# Shaping a minibinder for an aminotransferase

An arginine stands out on one strand of the target, with a tyrosine, a valine and a proline of the starting binder gathered against it. The target is an aminotransferase class III-fold pyridoxal phosphate-dependent enzyme, and its partner is a 90-residue minibinder.

Target sequence: MDSVHVGGIGGTFGGNPVACAAALSVLDIMEDEKLPQRAIQIGEKINTMVKGIMNSCPWISGIRGLGAMQGIVIIDKDHEPDKEHTSRIHQYALENGLIMITAGTDGNVIRTLMPLTIRDNELDQSLEILSNALRVP

Starting binder: GASDRFEIVELEVERSEDNLLIEIGVREKDGNEEENYFINVPKNSPELEADIARAIRLVLPDYIEPDLKDALVDFLTPEALARVRAVLAA

Backbone model:
């Protein structure tokens, strides 16, 4: 039976928050050995796109994650978490057909949820929508 | 402490016109999983170290205990700053 890791190997790591962060970046995935590699590929494509727009989007403070589960951190001009801007980005993506969640205690993180079975053409379309959403002022 | 538990496995800086993009890969010494953080800070900031520390703190997950988060920020910031200074001097 397949197992799929998005976000990490183990789901719960009591008392070790950095190990939990590593685990959250990889989900246990196994139909065959290609699914963990697919998670890495998806994450790399997301990272490459975000890195390519960071110069024009100063509200993007950072990105973290392993695999397809990436968190993109949004800040205001004073370098504080920007919940409202995050919400506009999220709403734009949703209206254009890309389902993501907002995360973080301050609601300032866009978290991607691309399924590991996503086709390349669907991934490319999702990345275009995400790129346009991240550019929303 | 964070330096006893974790190692930096990737530390790269790309400069652009106005910003520095810093990639930090971190792994638990007993683990196999690498966590990658990309942060974006102003290149010509008079408060470069503080900007790096703030960006690291913001990109670390919220469920990390505050003391460990502080320790990770203290561990990672000087390493990132040193790499930035080396890249800017080149």
């Amino acid at each position: 039976m397949d197992s799929v890791h998005v976000g990490g190997i183990g789901g719960t790591f009591g008392g070790n928050p950095v190990a939990c962060a590593a685990a959250l970046s990889v989900l246990d995935i196994m139909e065959d050995e290609k699914l963990p590699q697919r998670a890495i590929q998806i994450g790399e494509k997301i990272n490459t796109m975000v890195k390519g727009i960071m110069n024009s989007c100063p509200w993007i403070s950072g990105i973290r994650g392993l695999g397809a589960m990436q968190g993109i951190v949004i800040i205001d001009k004073d370098h504080e978490p920007d919940k409202e801007h995050t919400s506009r980005i999220h709403q734009y993506a949703l209206e254009n057909g890309l389902i993501m969640i907002t995360a973080g205690t301050d609601g300032n993180v866009i978290r991607t949820l691309m399924p590991l079975t996503i086709r390349d053409n669907e991934l490319d379309q999702s990345l275009e929508i995400l790129s346009n959403a991240l550019r929303v002022p | 402490g964070a330096s006893d538990r974790f190692e930096i496995v990737e530390l790269e800086v790309e400069r652009s016109e106005d910003n520095l993009l810093i990639e930090i890969g971190v792994r638990e010494k007993d683990g196999n999983e690498e966590e990658n953080y990309f942060i974006n800070v102003p290149k010509n900031s008079p408060e470069l170290e503080a900007d790096i520390a703030r960006a690291i703190r913001l990109v670390l997950p919220d469920y990390i205990e505050p003391d460990l988060k502080d320790a990770l920020v203290d561990f990672l910031t000087p390493e990132a700053l040193a790499r930035v200074r080396a890249v800017l001097a080149a």

That arginine is R64. Nearby, F38 and N40 on the binder's third strand pair backbone to backbone with target I63 and S61. Binder L21 leans on K51 and M54 in a target helix, while the binder's first helix reaches the target loop bearing H79 and P81.

All structures here are model-generated, and the binding effects are predicted from them rather than measured.

## Round 1: E34→I

Does E34→I make this a weaker binder?

Result: Yes, it is predicted to be far weaker. Binder E34, in a loop, only grazes target L66. Isoleucine might seem a natural partner for leucine, yet the variant cannot be placed reliably on the target. So faint a contact does not explain the loss.

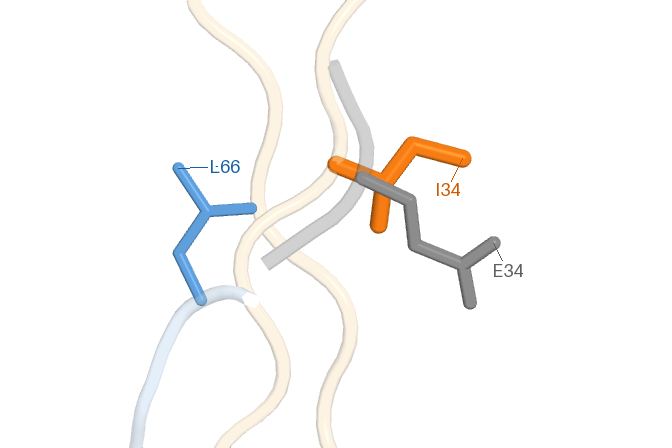
E34→I beside target L66, with the old side chain gray, the new one orange and the target's residues blue. Here and below, any dashes link polar atoms that lie close in one sampled model; some don't hold up in repeat predictions, and the text doesn't count them.

## Round 2: E35→R

Is E35→R deleterious to binding?

Result: Yes, severely so in the prediction. Binder E35, on the third strand, also skims target L66, and with arginine no convincing complex emerges. Reversing the charge in the vicinity of target R64 may contribute.

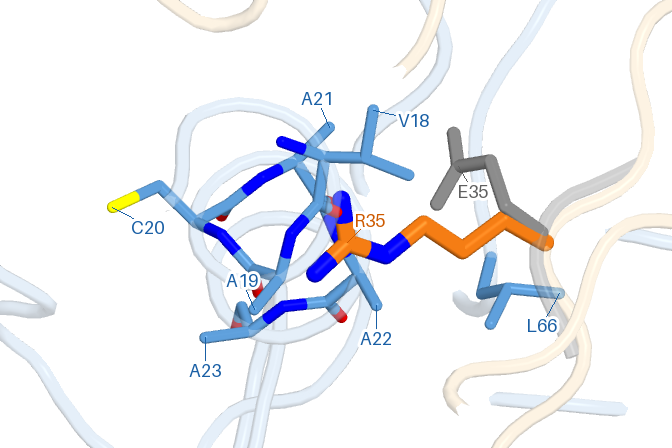
E35→R, laid onto the earlier pose, with target L66 and V18 through A23.

## Round 3: L58→I

Is L58→I affinity-enhancing, affinity-reducing or neutral?

Result: Strongly affinity-reducing, as modelled. L58, on the binder's first helix, rests against target P81, whereas the variant's placement is uncertain. Isoleucine is just as greasy but branches closer to the backbone, which suggests that shape matters here.

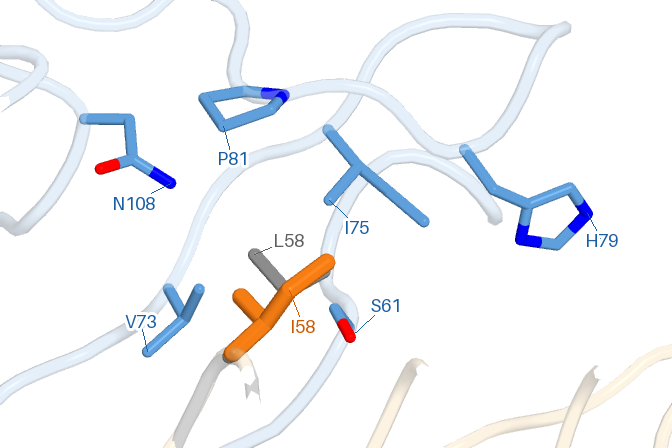
L58→I among target residues including I75, H79 and P81.

## Round 4: L21→I + E35→I

Does L21→I + E35→I improve affinity?

Result: No, predicted affinity is about steady, and the starting design remains the running best. On the binder's second strand, I21 keeps leucine's contact with target M54 but lets go of K51. Binder I35 finds no lasting partner, and the binder shifts on the target.

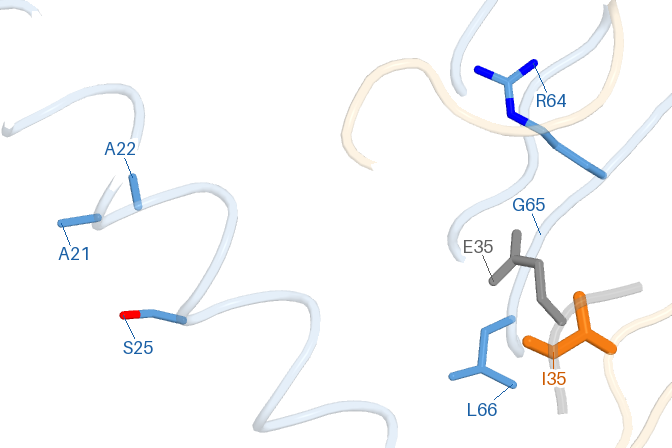
The pair's E35→I substitution, with target residues including R64, G65 and L66.

## Round 5: E35→I

Does E35→I alone sacrifice binding strength?

Result: Yes, predicted strength falls. Glutamate's touch on target L66 is light, but without it the binder has no dependable placement. Both lone replacements remove a negative charge, which may be useful here. The comparison with round 4 suggests that L21→I offsets this loss.

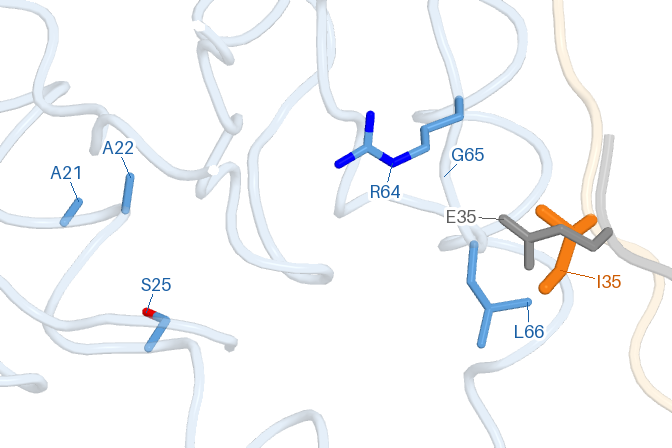
E35→I alone, with target residues including A22, R64 and L66.

## Round 6: F38→M

What's the binding verdict on F38→M?

Result: Favorable, with much stronger predicted binding, so this becomes the running best. Binder M38 retains the backbone hydrogen bond to target I63 and the packing against N47, K51 and I63, and it also reaches M54. Elsewhere, binder E14 and E23 gain salt bridges to target K51. A flexible, unbranched side chain probably fits between the target's helix and strand better than a rigid ring.

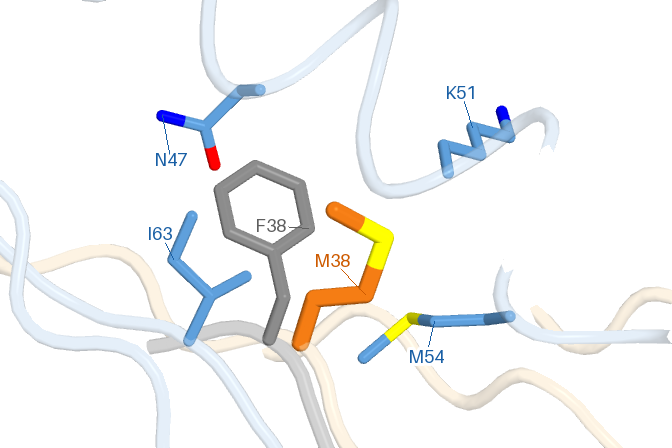
F38→M with target N47, K51, M54 and I63.

## Round 7: M38→Y + V59→Q

Might M38→Y + V59→Q weaken the binder?

Result: Yes, modelled binding is far weaker. The variant has no trustworthy bound arrangement. Tyrosine puts a ring back at binder position 38, while glutamine brings a polar amide to the first helix, where V59 lies against target G62, I63 and R64. Either could be responsible.

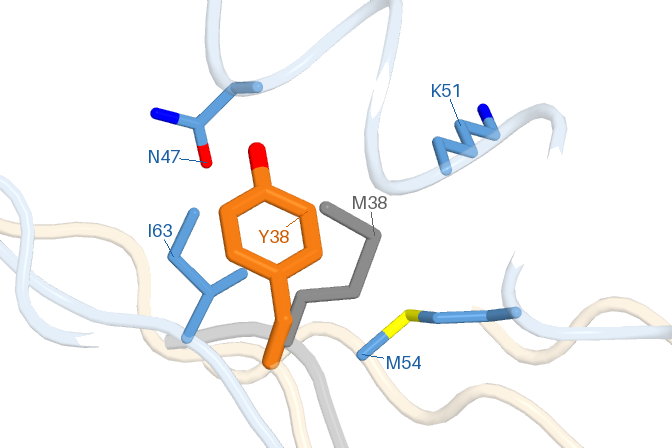
M38→Y, laid onto the earlier pose, with target N47, K51, M54 and I63.

## Round 8: A55→L

Does A55→L harm binding?

Result: Yes, the computed harm is large. A55, on the binder's first helix, just brushes target S61, and with leucine the binder's position is unresolved. There may be too little room for a larger side chain beside the paired strands.

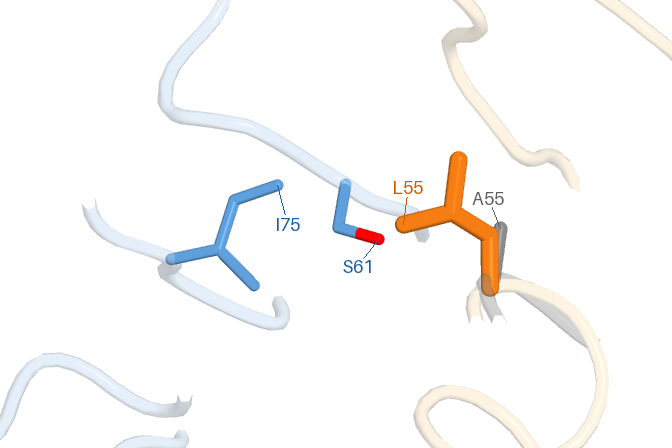
A55→L, laid onto the earlier pose, with target S61 and I75.

## Round 9: S16→Q

Does S16→Q enhance affinity, reduce it or leave it alone?

Result: It enhances predicted affinity and joins M38 in the running best. Serine and glutamine in this binder loop both touch target N55, but their neighbors rearrange. The backbone of binder D18 gains a hydrogen bond to N55, and binder N19 trades its bond to that residue's backbone for packing. The benefit may come from how the whole loop settles.

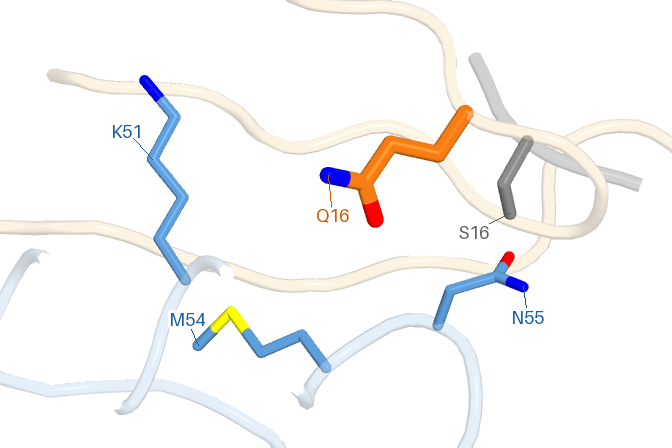
S16→Q with target K51, M54 and N55.

## Round 10: E23→W + Y37→D

Would you expect E23→W + Y37→D to improve affinity?

Result: Predicted affinity drops sharply. On the binder's second strand, W23 gives up glutamate's salt bridge to target K51 for a glancing contact with N47. Binder D37 and E35 form salt bridges with target R64, although the backbone of binder V59 loses its hydrogen bond to it. The new charge pairs apparently cannot repay the losses.

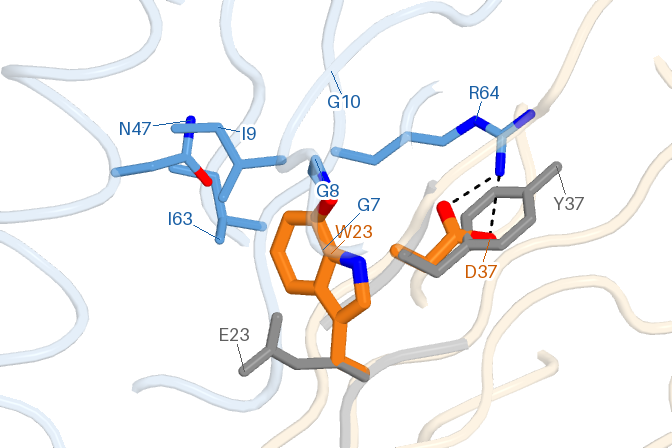
E23→W + Y37→D near target N47, I63 and R64, with the old binder laid onto the new pose.

## Round 11: Y37→M + L58→K

Does Y37→M + L58→K cost binding strength?

Result: Yes, a great deal in the model. Binder M37 still lies against target R64, while K58 leaves target P81 to contact I75 and hydrogen-bond to the H79 backbone. Binder E35 gains a salt bridge to R64, and binder D18 loses its bond to target N55. Losing leucine's fit would agree with round 3, but the substitutions are not tested separately.

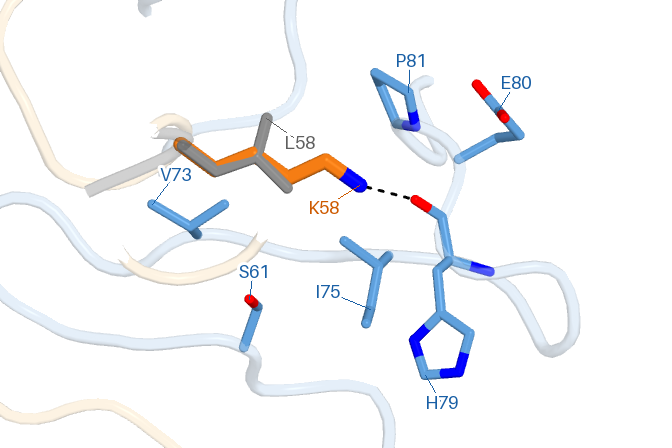
L58→K near target I75, H79 and P81, with the old binder laid onto the new pose.

## Round 12: L21→I + P78→K

What is the verdict on L21→I + P78→K?

Result: Favorable. Computed binding is stronger, and both substitutions enter the running best. Binder I21 meets target K51 and M54 just as leucine does, and position 78, on the binder's second helix, has no persistent target contact before or after. The contacts do not explain the gain or show which substitution supplies it.

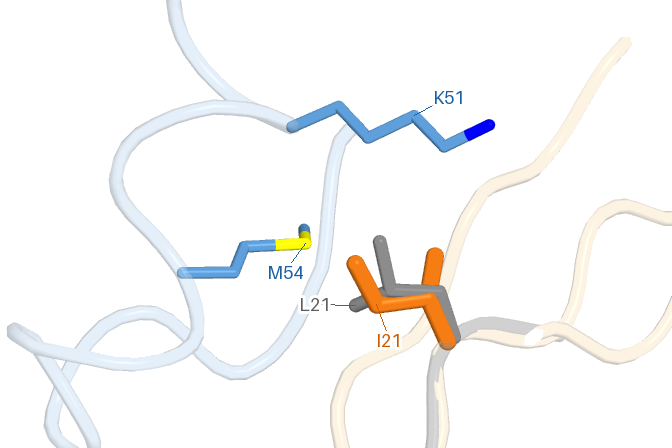
L21→I with target K51 and M54.

## Round 13: Y37→R + V59→A

Is the binder weaker with Y37→R + V59→A?

Result: Yes, it is predicted to be weaker. Binder R37 only skims target I63 and the like-charged R64. Binder A59 keeps its backbone hydrogen bond to R64 but loses valine's packing along the target strand, and binder P61 also parts from R64. Thinner packing around that arginine is a plausible cause.

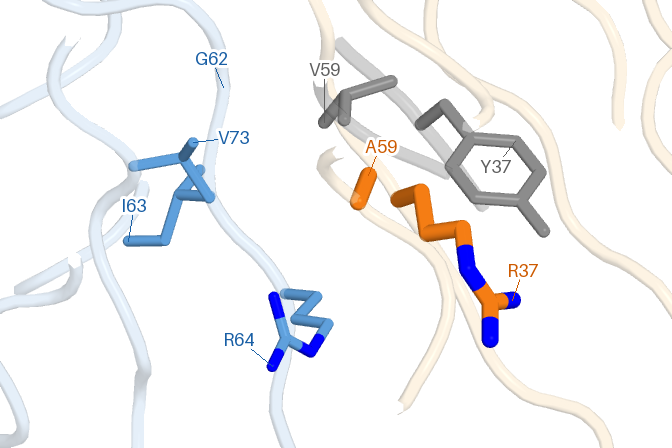
Y37→R + V59→A with target G62, I63, R64 and V73.

## Round 14: P42→R + D62→S

Is P42→R + D62→S deleterious?

Result: No, it is roughly neutral in the prediction, and the running best is unchanged. On the binder's third strand, R42 swaps proline's packing against target H79 for light touches on N55 and P58. Binder loop residue S62 loses aspartate's hydrogen bonds to target T105, while the backbone of binder N19 gains one to target N55. The lost contacts appear dispensable or compensated.

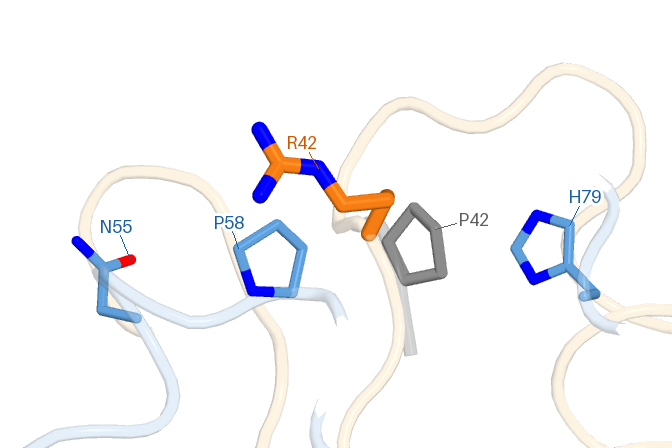
P42→R with target N55, P58 and H79.

## Round 15: E23→Y + N40→L

How would you classify E23→Y + N40→L: enhancing, reducing or neutral?

Result: It greatly reduces computed affinity. Binder Y23 forfeits the salt bridge to target K51. Binder L40 touches target M54 and N55, but lacks the amide that bonds to the backbones of M54 and I60, and its pairing with S61 disappears too.

The binder shifts, pulling its I21 and M38 off target M54. New hydrogen bonds to target N55 and G65 seem a poor exchange, though neither substitution can be blamed alone.

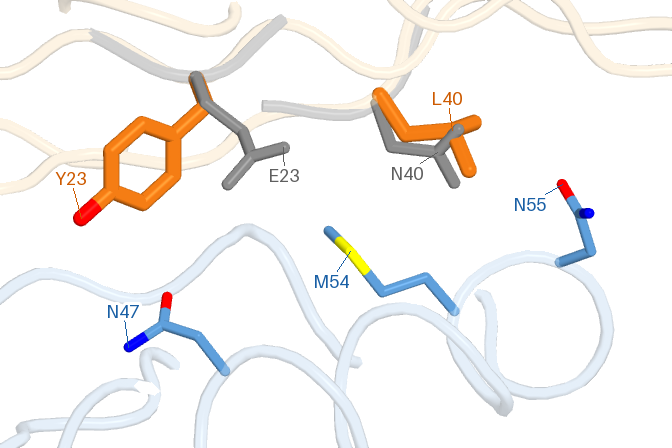
E23→Y + N40→L near target N47, M54 and N55, with the old binder laid onto the new pose.

## Round 16: M38→I + V59→Y

Does affinity improve with M38→I + V59→Y?

Result: No, modelled affinity falls steeply. Binder I38 keeps methionine's partners, and Y59 even adds contact with target V73 and a hydrogen bond to the I63 backbone. However, binder E14 loses its salt bridge to target K51. That loss, or strain from the branched isoleucine or bulky tyrosine, may outweigh the additions.

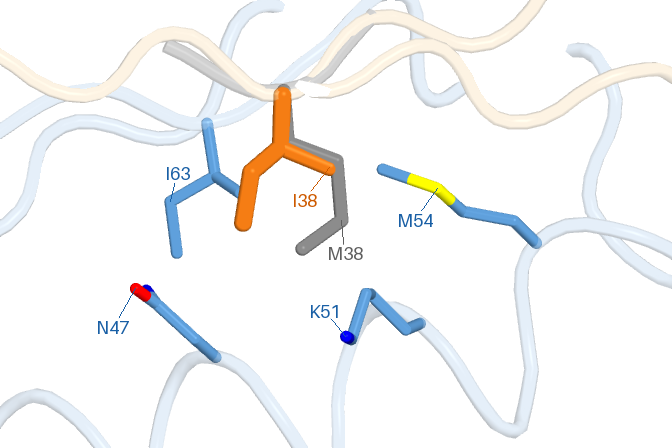
M38→I with target N47, K51, M54 and I63.

## Round 17: E33→R + P61→F

Is strength sacrificed with E33→R + P61→F?

Result: No, predicted strength is about the same, and the running best stands. Both positions lie in binder loops. R33 loses a faint contact with target L66, while F61 spreads from target R64 onto G71, V73, V109 and R111. Binder L60 also meets R64, and binder D62 exchanges its hydrogen bonds to target T105 for salt bridges with R64 and R111. Gains and losses may simply cancel.

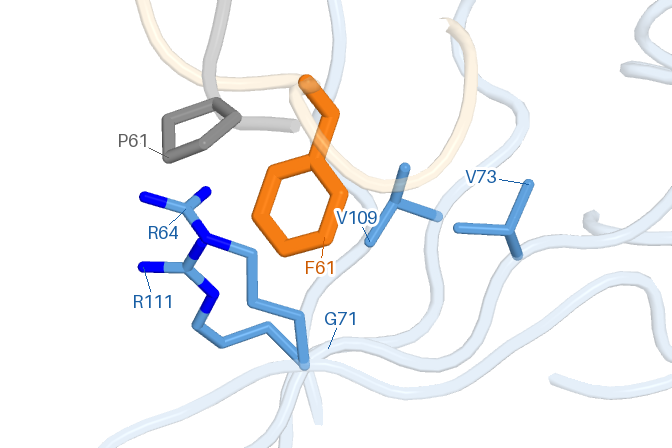
P61→F near target R64, G71, V73, V109 and R111, with the old binder laid onto the new pose.

## The overall best: S16→Q + L21→I + F38→M + P78→K

Final sequence: GASDRFEIVELEVERQEDNLIIEIGVREKDGNEEENYMINVPKNSPELEADIARAIRLVLPDYIEPDLKDALVDFLTKEALARVRAVLAA

This design, reached in round 12, has a confidently modelled interface and is predicted to bind far better than the start.

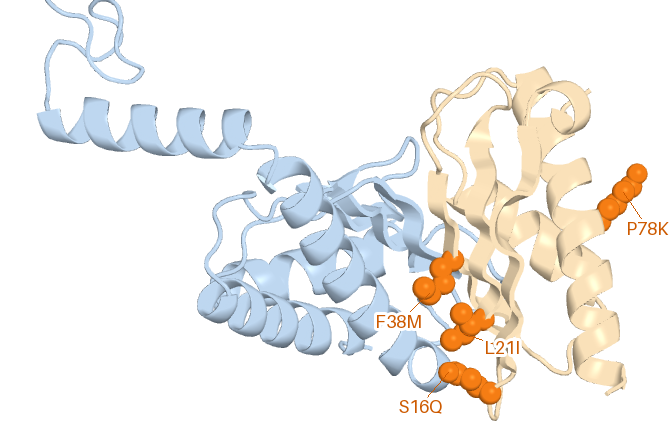
The whole final complex, with the target pale blue, the binder pale orange and side chains that differ from the start as orange spheres.

## What this target wants from a binder

The predictions favor a binder strand paired with target S61 and I63. Flexible methionine at binder position 38 gives the clearest gain, and asparagine at 40 supplies hydrogen bonds to the target backbone. Along the target helix, they favor binder glutamates at 14 and 23 for K51, an aliphatic side chain at 21 for M54, and glutamine at 16 beside N55.

On the binder's first helix, the preferred set is small alanine at 55, leucine at 58 against target P81, and valine at 59, which joins binder Y37 against target R64.

The predictions disfavor leucine at binder position 55, isoleucine at 58, and the lone replacements tried for E34 and E35. Aromatics at 23, leucine at 40 and replacements of Y37, M38 or V59 also fare poorly, though only paired substitutions test them. Extra contacts around target R64 bring no predicted gain in the variants that make them, so the safer course is to preserve the strand pairing and the hold on target K51 and M54.